# Reading a minibinder interface on a LysR substrate-binding domain

The starting design was a 71-residue minibinder, with four helices and a short strand, set against a LysR substrate-binding domain-containing protein from Betaproteobacteria.

Target sequence: MRGCDVEPLGAMRYRCVASPQFRARWFVKGMTRAVVRQAPAVVFARKDRLQSDFLLKHFGVPEDGFPRHYVPASDPYMQAIVLGLGWGMLPELQMRDMRERGMVVDLAPTRPVDVALYWHAWKVQSPRMERLSRTLVTQARQLLKGGRA

Starting binder sequence: SEQEELVEMFKMIKVDKATLATLLRAILKKNPGKADEEPYQLIAAHLKAVEADDDEAIAQFYGGLSVGKPR

Computed backbone of the complex, before any changes:
């Protein structure tokens, strides 16, 4: 991008999650190829490949091989998972309290999905906005996987 | 103008607003004793703009988040 600096931040870690009731109905013996082809996923947007890439990598299920609901708004997406419409992918940073309250469970504890994040900033910024960007980058690197070096 | 260029750059990068909001919330939660410091006040204002889905307000922060893979 002309006039922009790009700062790597590290990776946001996502987990496969569902309500306890959804897990009891669909995943009592874990995620298997047969079950994931039947259990509906909640997908954020048609361009969002988190679920489809995960299922292809670990189970060989093609992109059109599993049922899904599209819920392209952040709070409704999270509520659809909590209410048991389907399983989904949530950032670990977002779901920690929900898991502690018993609202969701981690379906695949050994299979996180790490998504690299980048911060784009203009090369010329006011001192105020430069301090914002520097603080954001520094703090994000402390929170994200691999951001600290 | 520079403002219009920033808005267009922000739209072209296709900022993942949900991921950005999650990150900004985590930063604020980690630093509750710094809420009165200006960079953290700006982060809180940035979060409000993202949660309101207000692209014009988001662009005023002169930066954007992108992901390395499609989202």
């Amino acid at each position: 991008m002309r006039g922009c600096d790009v700062e790597p931040l590290g990776a946001m870690r996502y987990r496969c999650v569902a309500s306890p009731q959804f897990r009891a109905r669909w995943f009592v013996k874990g995620m298997t190829r047969a079950v994931v082809r039947q259990a509906p996923a909640v997908v954020f947007a048609r361009k969002d490949r988190l679920q489809s890439d995960f299922l292809l990598k670990h189970f060989g299920v093609p992109e059109d091989g599993f049922p899904r609901h599209y819920v392209p708004a952040s709070d409704p997406y999270m509520q659809a998972i909590v209410l048991g419409l389907g399983w989904g992918m949530l950032p670990e940073l977002q779901m920690r309290d929900m898991r502690e309250r018993g609202m969701v469970v981690d379906l695949a504890p050994t299979r996180p999905v790490d998504v690299a994040l980048y911060w784009h900033a203009w090369k010329v910024q006011s001192p105020r906005m430069e301090r914002l960007s520097r603080t954001l980058v520094t703090q994000a690197r402390q929170l994200l996987k691999g951001g600290r070096a | 103008s520079e403002q219009e260029e920033l808005v267009e750059m922000f739209k072209m990068i296709k900022v993942d607003k949900a991921t950005l909001a999650t990150l900004l919330r985590a930063i604020l939660k980690k630093n509750p004793g710094k809420a009165d410091e200006e960079p953290y006040q700006l982060i809180a204002a940035h979060l409000k703009a993202v949660e309101a889905d207000d692209d014009e307000a988001i662009a005023q922060f002169y930066g954007g988040l992108s992901v390395g893979k499609p989202r």

Binder helices 2 and 3 lay against the target helix carrying L132, L136 and Q139. The binder's strand paired with the target's A116, Y118 and H120, while helix 1 rested on target W122. All structures and effects on binding were evaluated by computer, and none was measured. Each candidate was made from the current lead, the best design up to that point, and compared with it.

## The helices and their connecting loops

The first candidate combined Q3->R in helix 1 with H46->L in helix 3, which rendered the binder more potent in the prediction. Position 3 had no stable contact either way. H46 had rested on target W119, whereas leucine only grazed W119 and L136, and binder Y62 gained a backbone hydrogen bond to target W122. A nonpolar side chain may have suited these hydrophobic neighbours, though its effect was not isolated. Both replacements were kept.

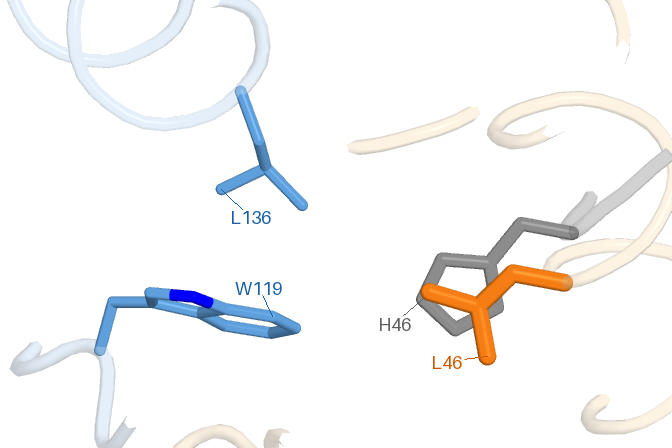
H46->L beside target W119 and L136, with the old side chain gray, the new one orange and target residues blue. The close-ups each come from a single predicted structure, whose polar contacts are dashed; the text counts only contacts that most of the models share.

K14->P in helix 2, Y40->F in helix 3 and K69->P in the tail seemed to leave predicted affinity intact. Position 14 stayed off the target, and P69 gained contact with target Y118. Without the hydroxyl, F40 lost a hydrogen bond to target Q139 but still lay against it and T135. The lead did not change.

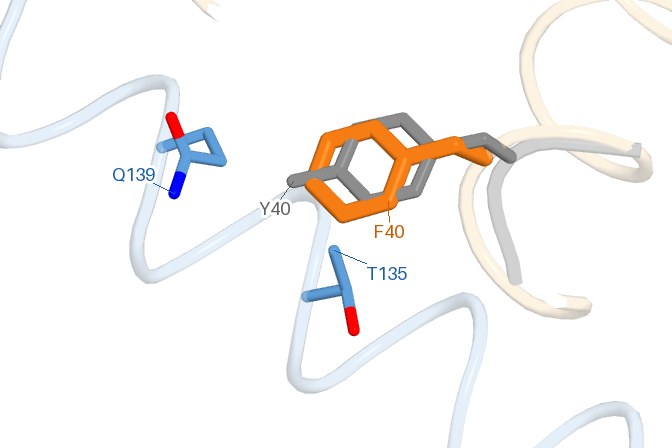
Y40->F beside target T135 and Q139.

Next, E5->D in helix 1 and M12->Y in the following loop kept computed binding steady. Neither original residue held a contact in the current lead, and afterwards only D5 brushed target M1. With so little interface involved, the result was unsurprising, and neither was retained.

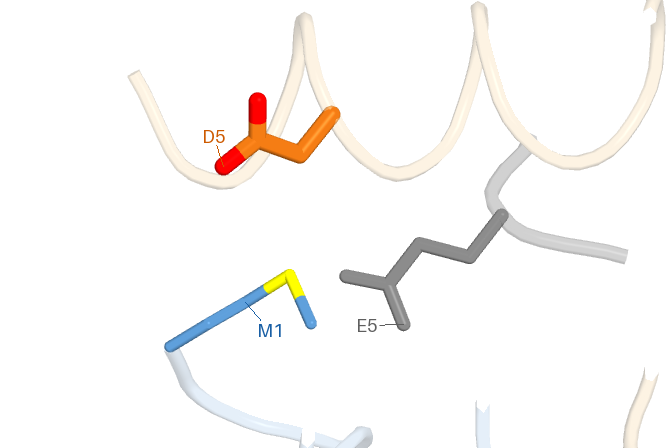
E5->D near target M1, with the old binder laid onto the new pose.

K14->E and V15->I, early in helix 2, made the binder more potent as modelled. Neither old side chain had engaged the target steadily. Now E14 grazed target F44, and the larger I15 settled against F44 and D48. Binder F10 also met target C4 and W122, and binder L20 met W119. Added hydrophobic contact plausibly helped, and the pair joined the lead.

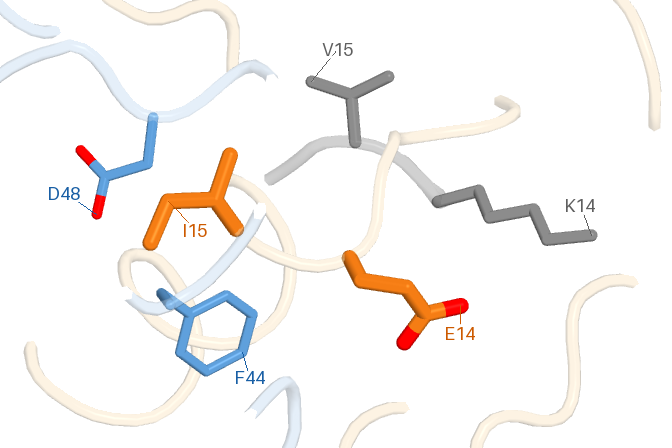
V15->I and K14->E near target F44 and D48, with the old binder laid onto the new pose.

L23->E in helix 2 with L46->N in helix 3 appeared to diminish predicted affinity sharply. L23 had nestled against target A140 and L144, and L46 had lain near W119 and L136. The variant could not be placed on the target with confidence, so its contacts were unknown. Burying a charge or an amide among nonpolar groups is costly, and either could have been responsible. Both leucines stayed.

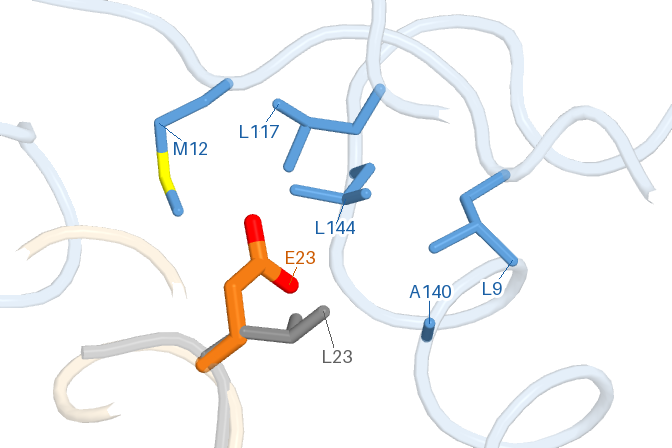
L23->E among target L9, M12, L117, A140 and L144, with the variant laid onto the earlier design's pose.

The loop replacements I13->T and D36->G, together with Y40->F, raised computed binding. Neither loop position had a stable target contact before or after, and F40 again kept its packing while giving up the hydrogen bond to target Q139. The contacts did not explain the gain, and Y40->F had already appeared in a neutral combination. All three entered the lead.

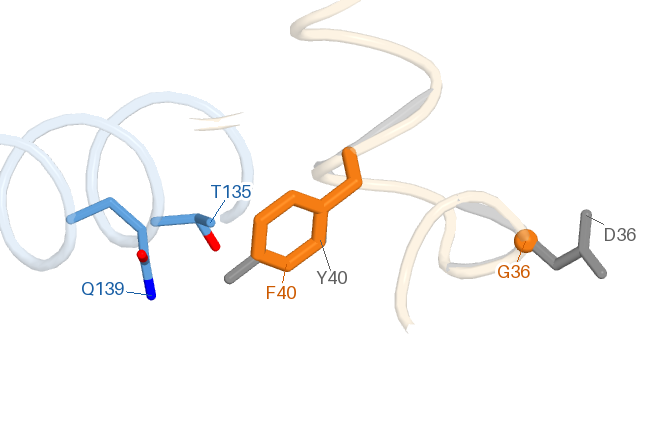
Y40->F and D36->G, with target T135 and Q139.

## The strand and the surface around target F44

G64->F in the strand and R71->M at the C-terminus left the binder neither more nor less potent in the model. F64 preserved the backbone bond to target H120 and added packing on H120 and M1. M71 kept a backbone bond to M1 but lost arginine's packing there and its hydrogen bond to H120. Gains and losses may have cancelled, and the lead stood.

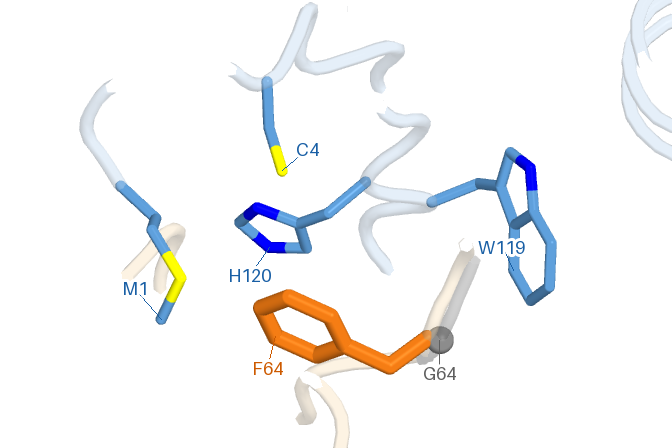
G64->F beside target M1, C4, W119 and H120.

E14->H with F61->L, the latter in helix 4, seemed to weaken predicted affinity greatly. Histidine touched target F44 as glutamate had by then done. F61 had sat against target L132, but the smaller leucine only skimmed L132 and M129. Binder E38 also lost its salt bridge to target R128, and Y62 its backbone bond to W122. The ring may have supported this region, but the effects could not be separated. The candidate was dropped.

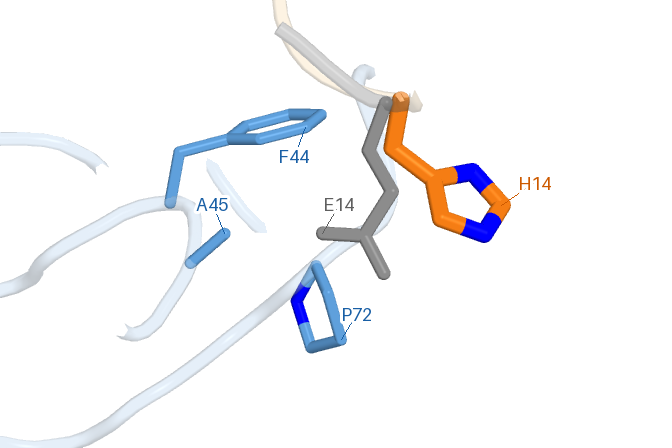
E14->H near target F44, A45 and P72.

M9->V in helix 1, with E14->M and L24->F in helix 2, lowered computed binding steeply. Position 9 exchanged target W122 for M1, M14 reached P72 as well as F44, and F24 remained on L136. Binder F10 and L20 lost their contacts with the target's tryptophans. A shorter residue at 9 or a bulkier one at 24 may have disturbed that fit. None was kept.

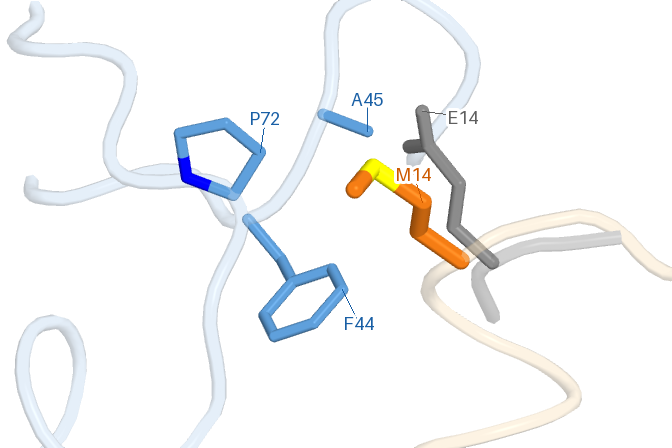
E14->M near target F44, A45 and P72.

F10->I, L42->V and F61->M, in helices 1, 3 and 4, rendered the binder less potent by prediction. I10 only brushed target C4, H120 and W122, whereas phenylalanine had packed on C4 and W122. V42 retained target R128 and L132 but fell short of M129, which M61 now touched along with L132. Smaller side chains probably filled the surface less well, and the lead was unchanged.

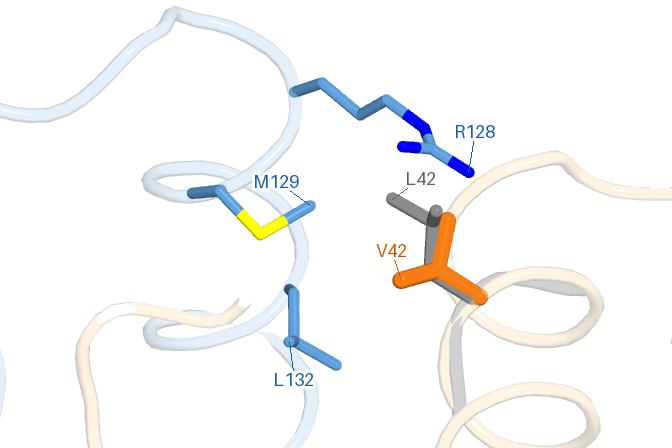
L42->V beside target R128, M129 and L132.

A18->N in helix 2, G64->K in the strand and P70->R in the tail appeared to preserve predicted affinity. N18 stayed on target F44 and added a hydrogen bond to S74, while K64 kept the backbone pairing and leaned on target M1 and H120. R70 left target Y118 to form salt bridges with D48 and D53, but binder R71 lost M1. The new polar contacts brought no net benefit, perhaps because they competed with water, and the set was not adopted.

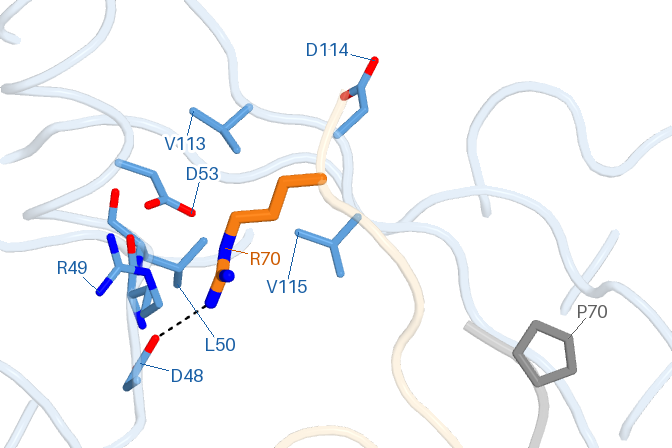
P70->R near target D48, L50, D53, V113 and V115, with the old binder laid onto the new pose.

## Helix 2 and the strand pairing

E14->F and K30->L in helix 2, with N31->A just beyond it, cut computed binding heavily. F14 lost contact with target F44. L30 still touched target L143 but could not reproduce lysine's hydrogen bond to Q142, and A31 lost the bond to Q139. Removing the positive charge near target R148 evidently did not compensate. These polar bonds may have mattered, though position 14 changed too. The candidate was discarded.

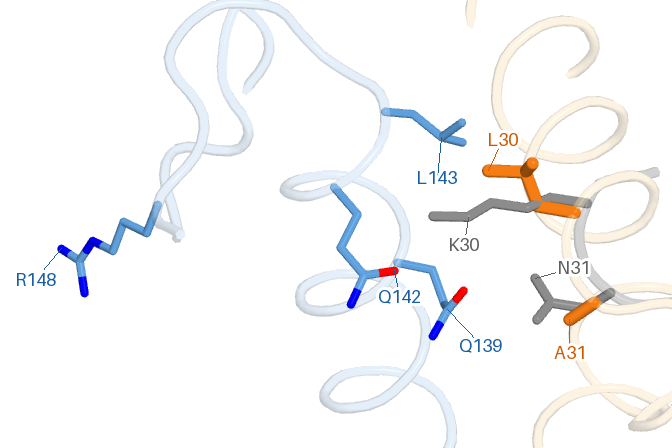
K30->L and N31->A beside target Q139, Q142, L143 and R148.

T19->I in helix 2 and G64->A in the strand left modelled potency about the same. Isoleucine rested on target L117 as threonine had, and alanine maintained the backbone bond to H120, which needs no particular side chain. Neither was carried forward.

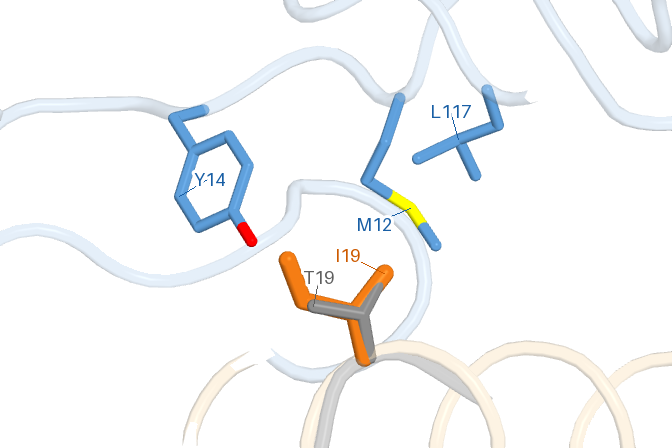
T19->I beside target M12, Y14 and L117.

E14->V, N31->S and the strand replacement L65->Y seemed to erode predicted affinity severely. V14 still met target F44, but the shorter S31 no longer bonded to Q139. Y65 kept target L117 and extended to W119, while binder L20 lost W119 and Y62 lost its backbone bond to W122. The tyrosine may have crowded its neighbours, although any of the three could have contributed. The lead remained.

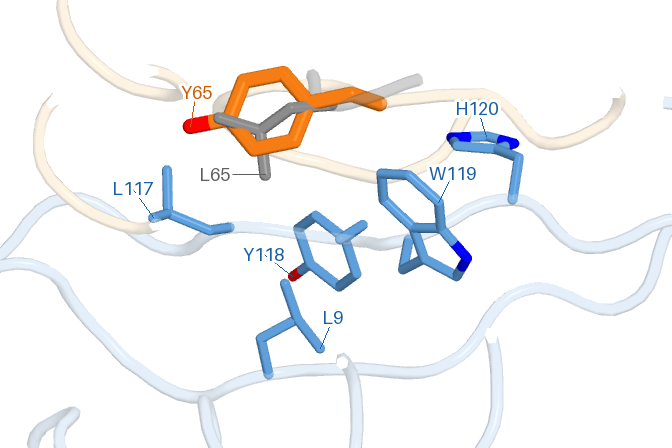
L65->Y among target L9, L117, Y118, W119 and H120.

L65->A with P70->Y also brought computed binding far down. Alanine touched target W119 but no longer reached L117. Y70 lost proline's contact with target Y118 and merely grazed D114, and binder R71 let go of M1 and H120. An underfilled site and a displaced tail were both plausible causes, and neither replacement was kept.

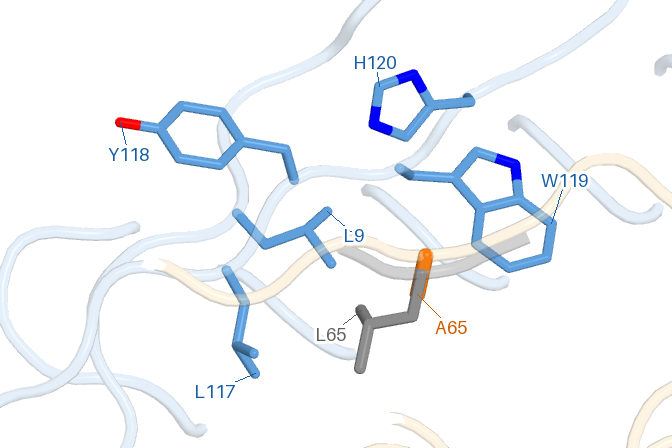
L65->A among target L9, L117, Y118, W119 and H120.

## The rim of the interface and the tail

I15->E and A26->E, both in helix 2, made the binder neither stronger nor weaker in the prediction. E15 retained target F44, lost A45 and brought a like charge near D48. E26 packed on target L93, which alanine had only brushed. These sites may have been open enough for the carboxylates to stay hydrated. The lead stayed as it was.

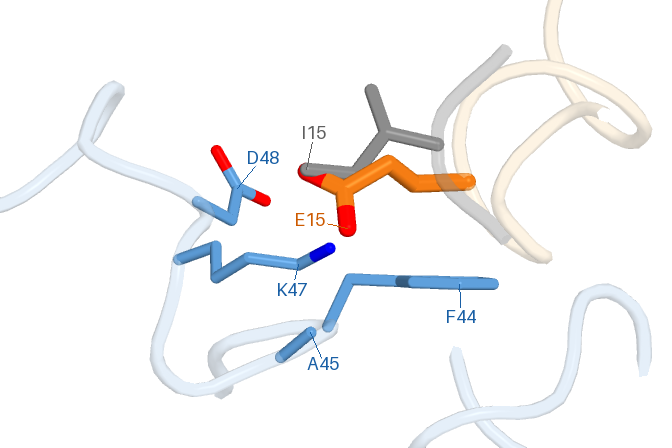
I15->E near target F44, A45, K47 and D48.

E38->S in helix 3 and Y62->L before the strand seemed to leave expected affinity intact. Serine gave up the salt bridges to target R128 and R131, suggesting that they contributed little. Leucine preserved both tyrosine's packing and its backbone bond with target W122. The pair was not adopted.

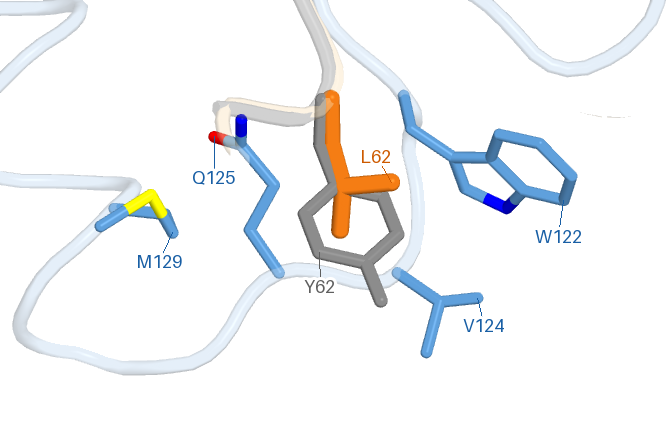
Y62->L beside target W122, V124, Q125 and M129.

A18->L in helix 2 and P39->Q in helix 3 held computed binding level. L18 added target S74 to its contact with F44, and Q39 added R131 to T135. Both sites apparently had room for larger residues without rewarding them, so the lead was retained.

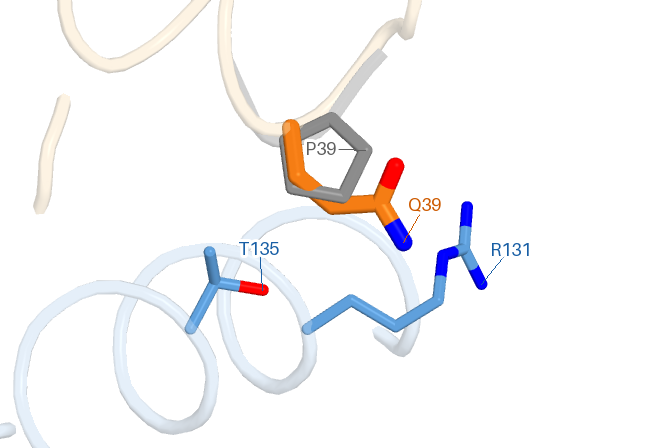
P39->Q beside target R131 and T135.

L65->E with P70->K rendered the binder far less potent as modelled. The contacts with target L117 and Y118 disappeared, and neither new residue found a stable partner. Binder G64 also lost its backbone bond to target H120. A charge facing a hydrophobic surface may have loosened the strand, though the lysine's share was unknown. Both were rejected.

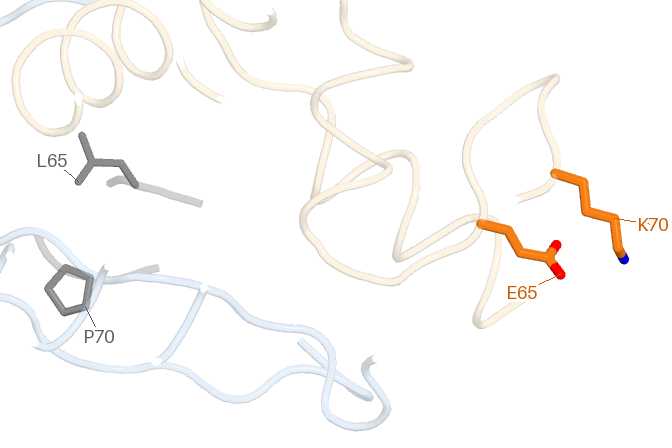
L65->E and P70->K, with the old binder laid onto the new pose and no target residue close enough to draw.

## What the target asks of a binder

The best design was the sixth candidate, carrying Q3->R, I13->T, K14->E, V15->I, D36->G, Y40->F and H46->L. It was predicted to bind far better than the start, with a confidently modelled interface.

Final binder sequence: SEREELVEMFKMTEIDKATLATLLRAILKKNPGKAGEEPFQLIAALLKAVEADDDEAIAQFYGGLSVGKPR

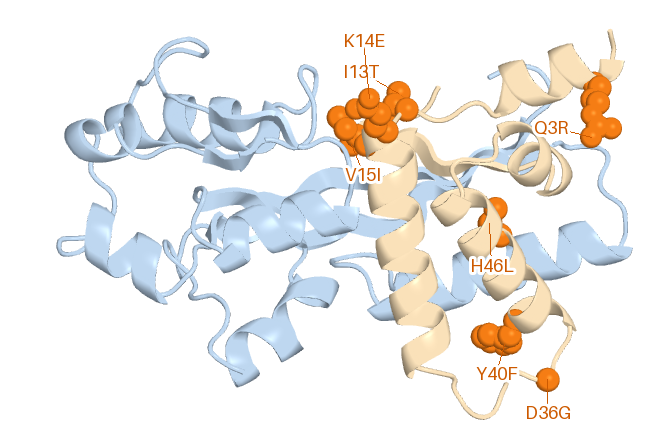
The final complex, with the target pale blue, the binder pale orange and side chains that differ from the start as orange spheres.

Because replacements always came in groups, preferences at single positions remained inferences. The predictions favored well-fitted hydrophobic side chains on the binder: M9 and F10 at target W122, L23 at A140 and L144, L24 at L136, L42 and F61 at L132, and L65 at L117. They also favored leucine at 46, intact strand pairing along target A116 to H120, and binder K30 and N31 as hydrogen-bond partners for target Q142 and Q139. Glutamate at 14 was the prudent choice, since every candidate that removed it fared far worse, although its light contact with target F44 did not explain why.

Binder positions 15, 18, 19, 26, 38, 39, 62 and 64 tolerated change, and extra contacts there brought no further predicted gain. The predictions argued against charged or polar residues at 23, 46 and 65, against shrinking the hydrophobic anchors, and against added bulk at 24 or 65.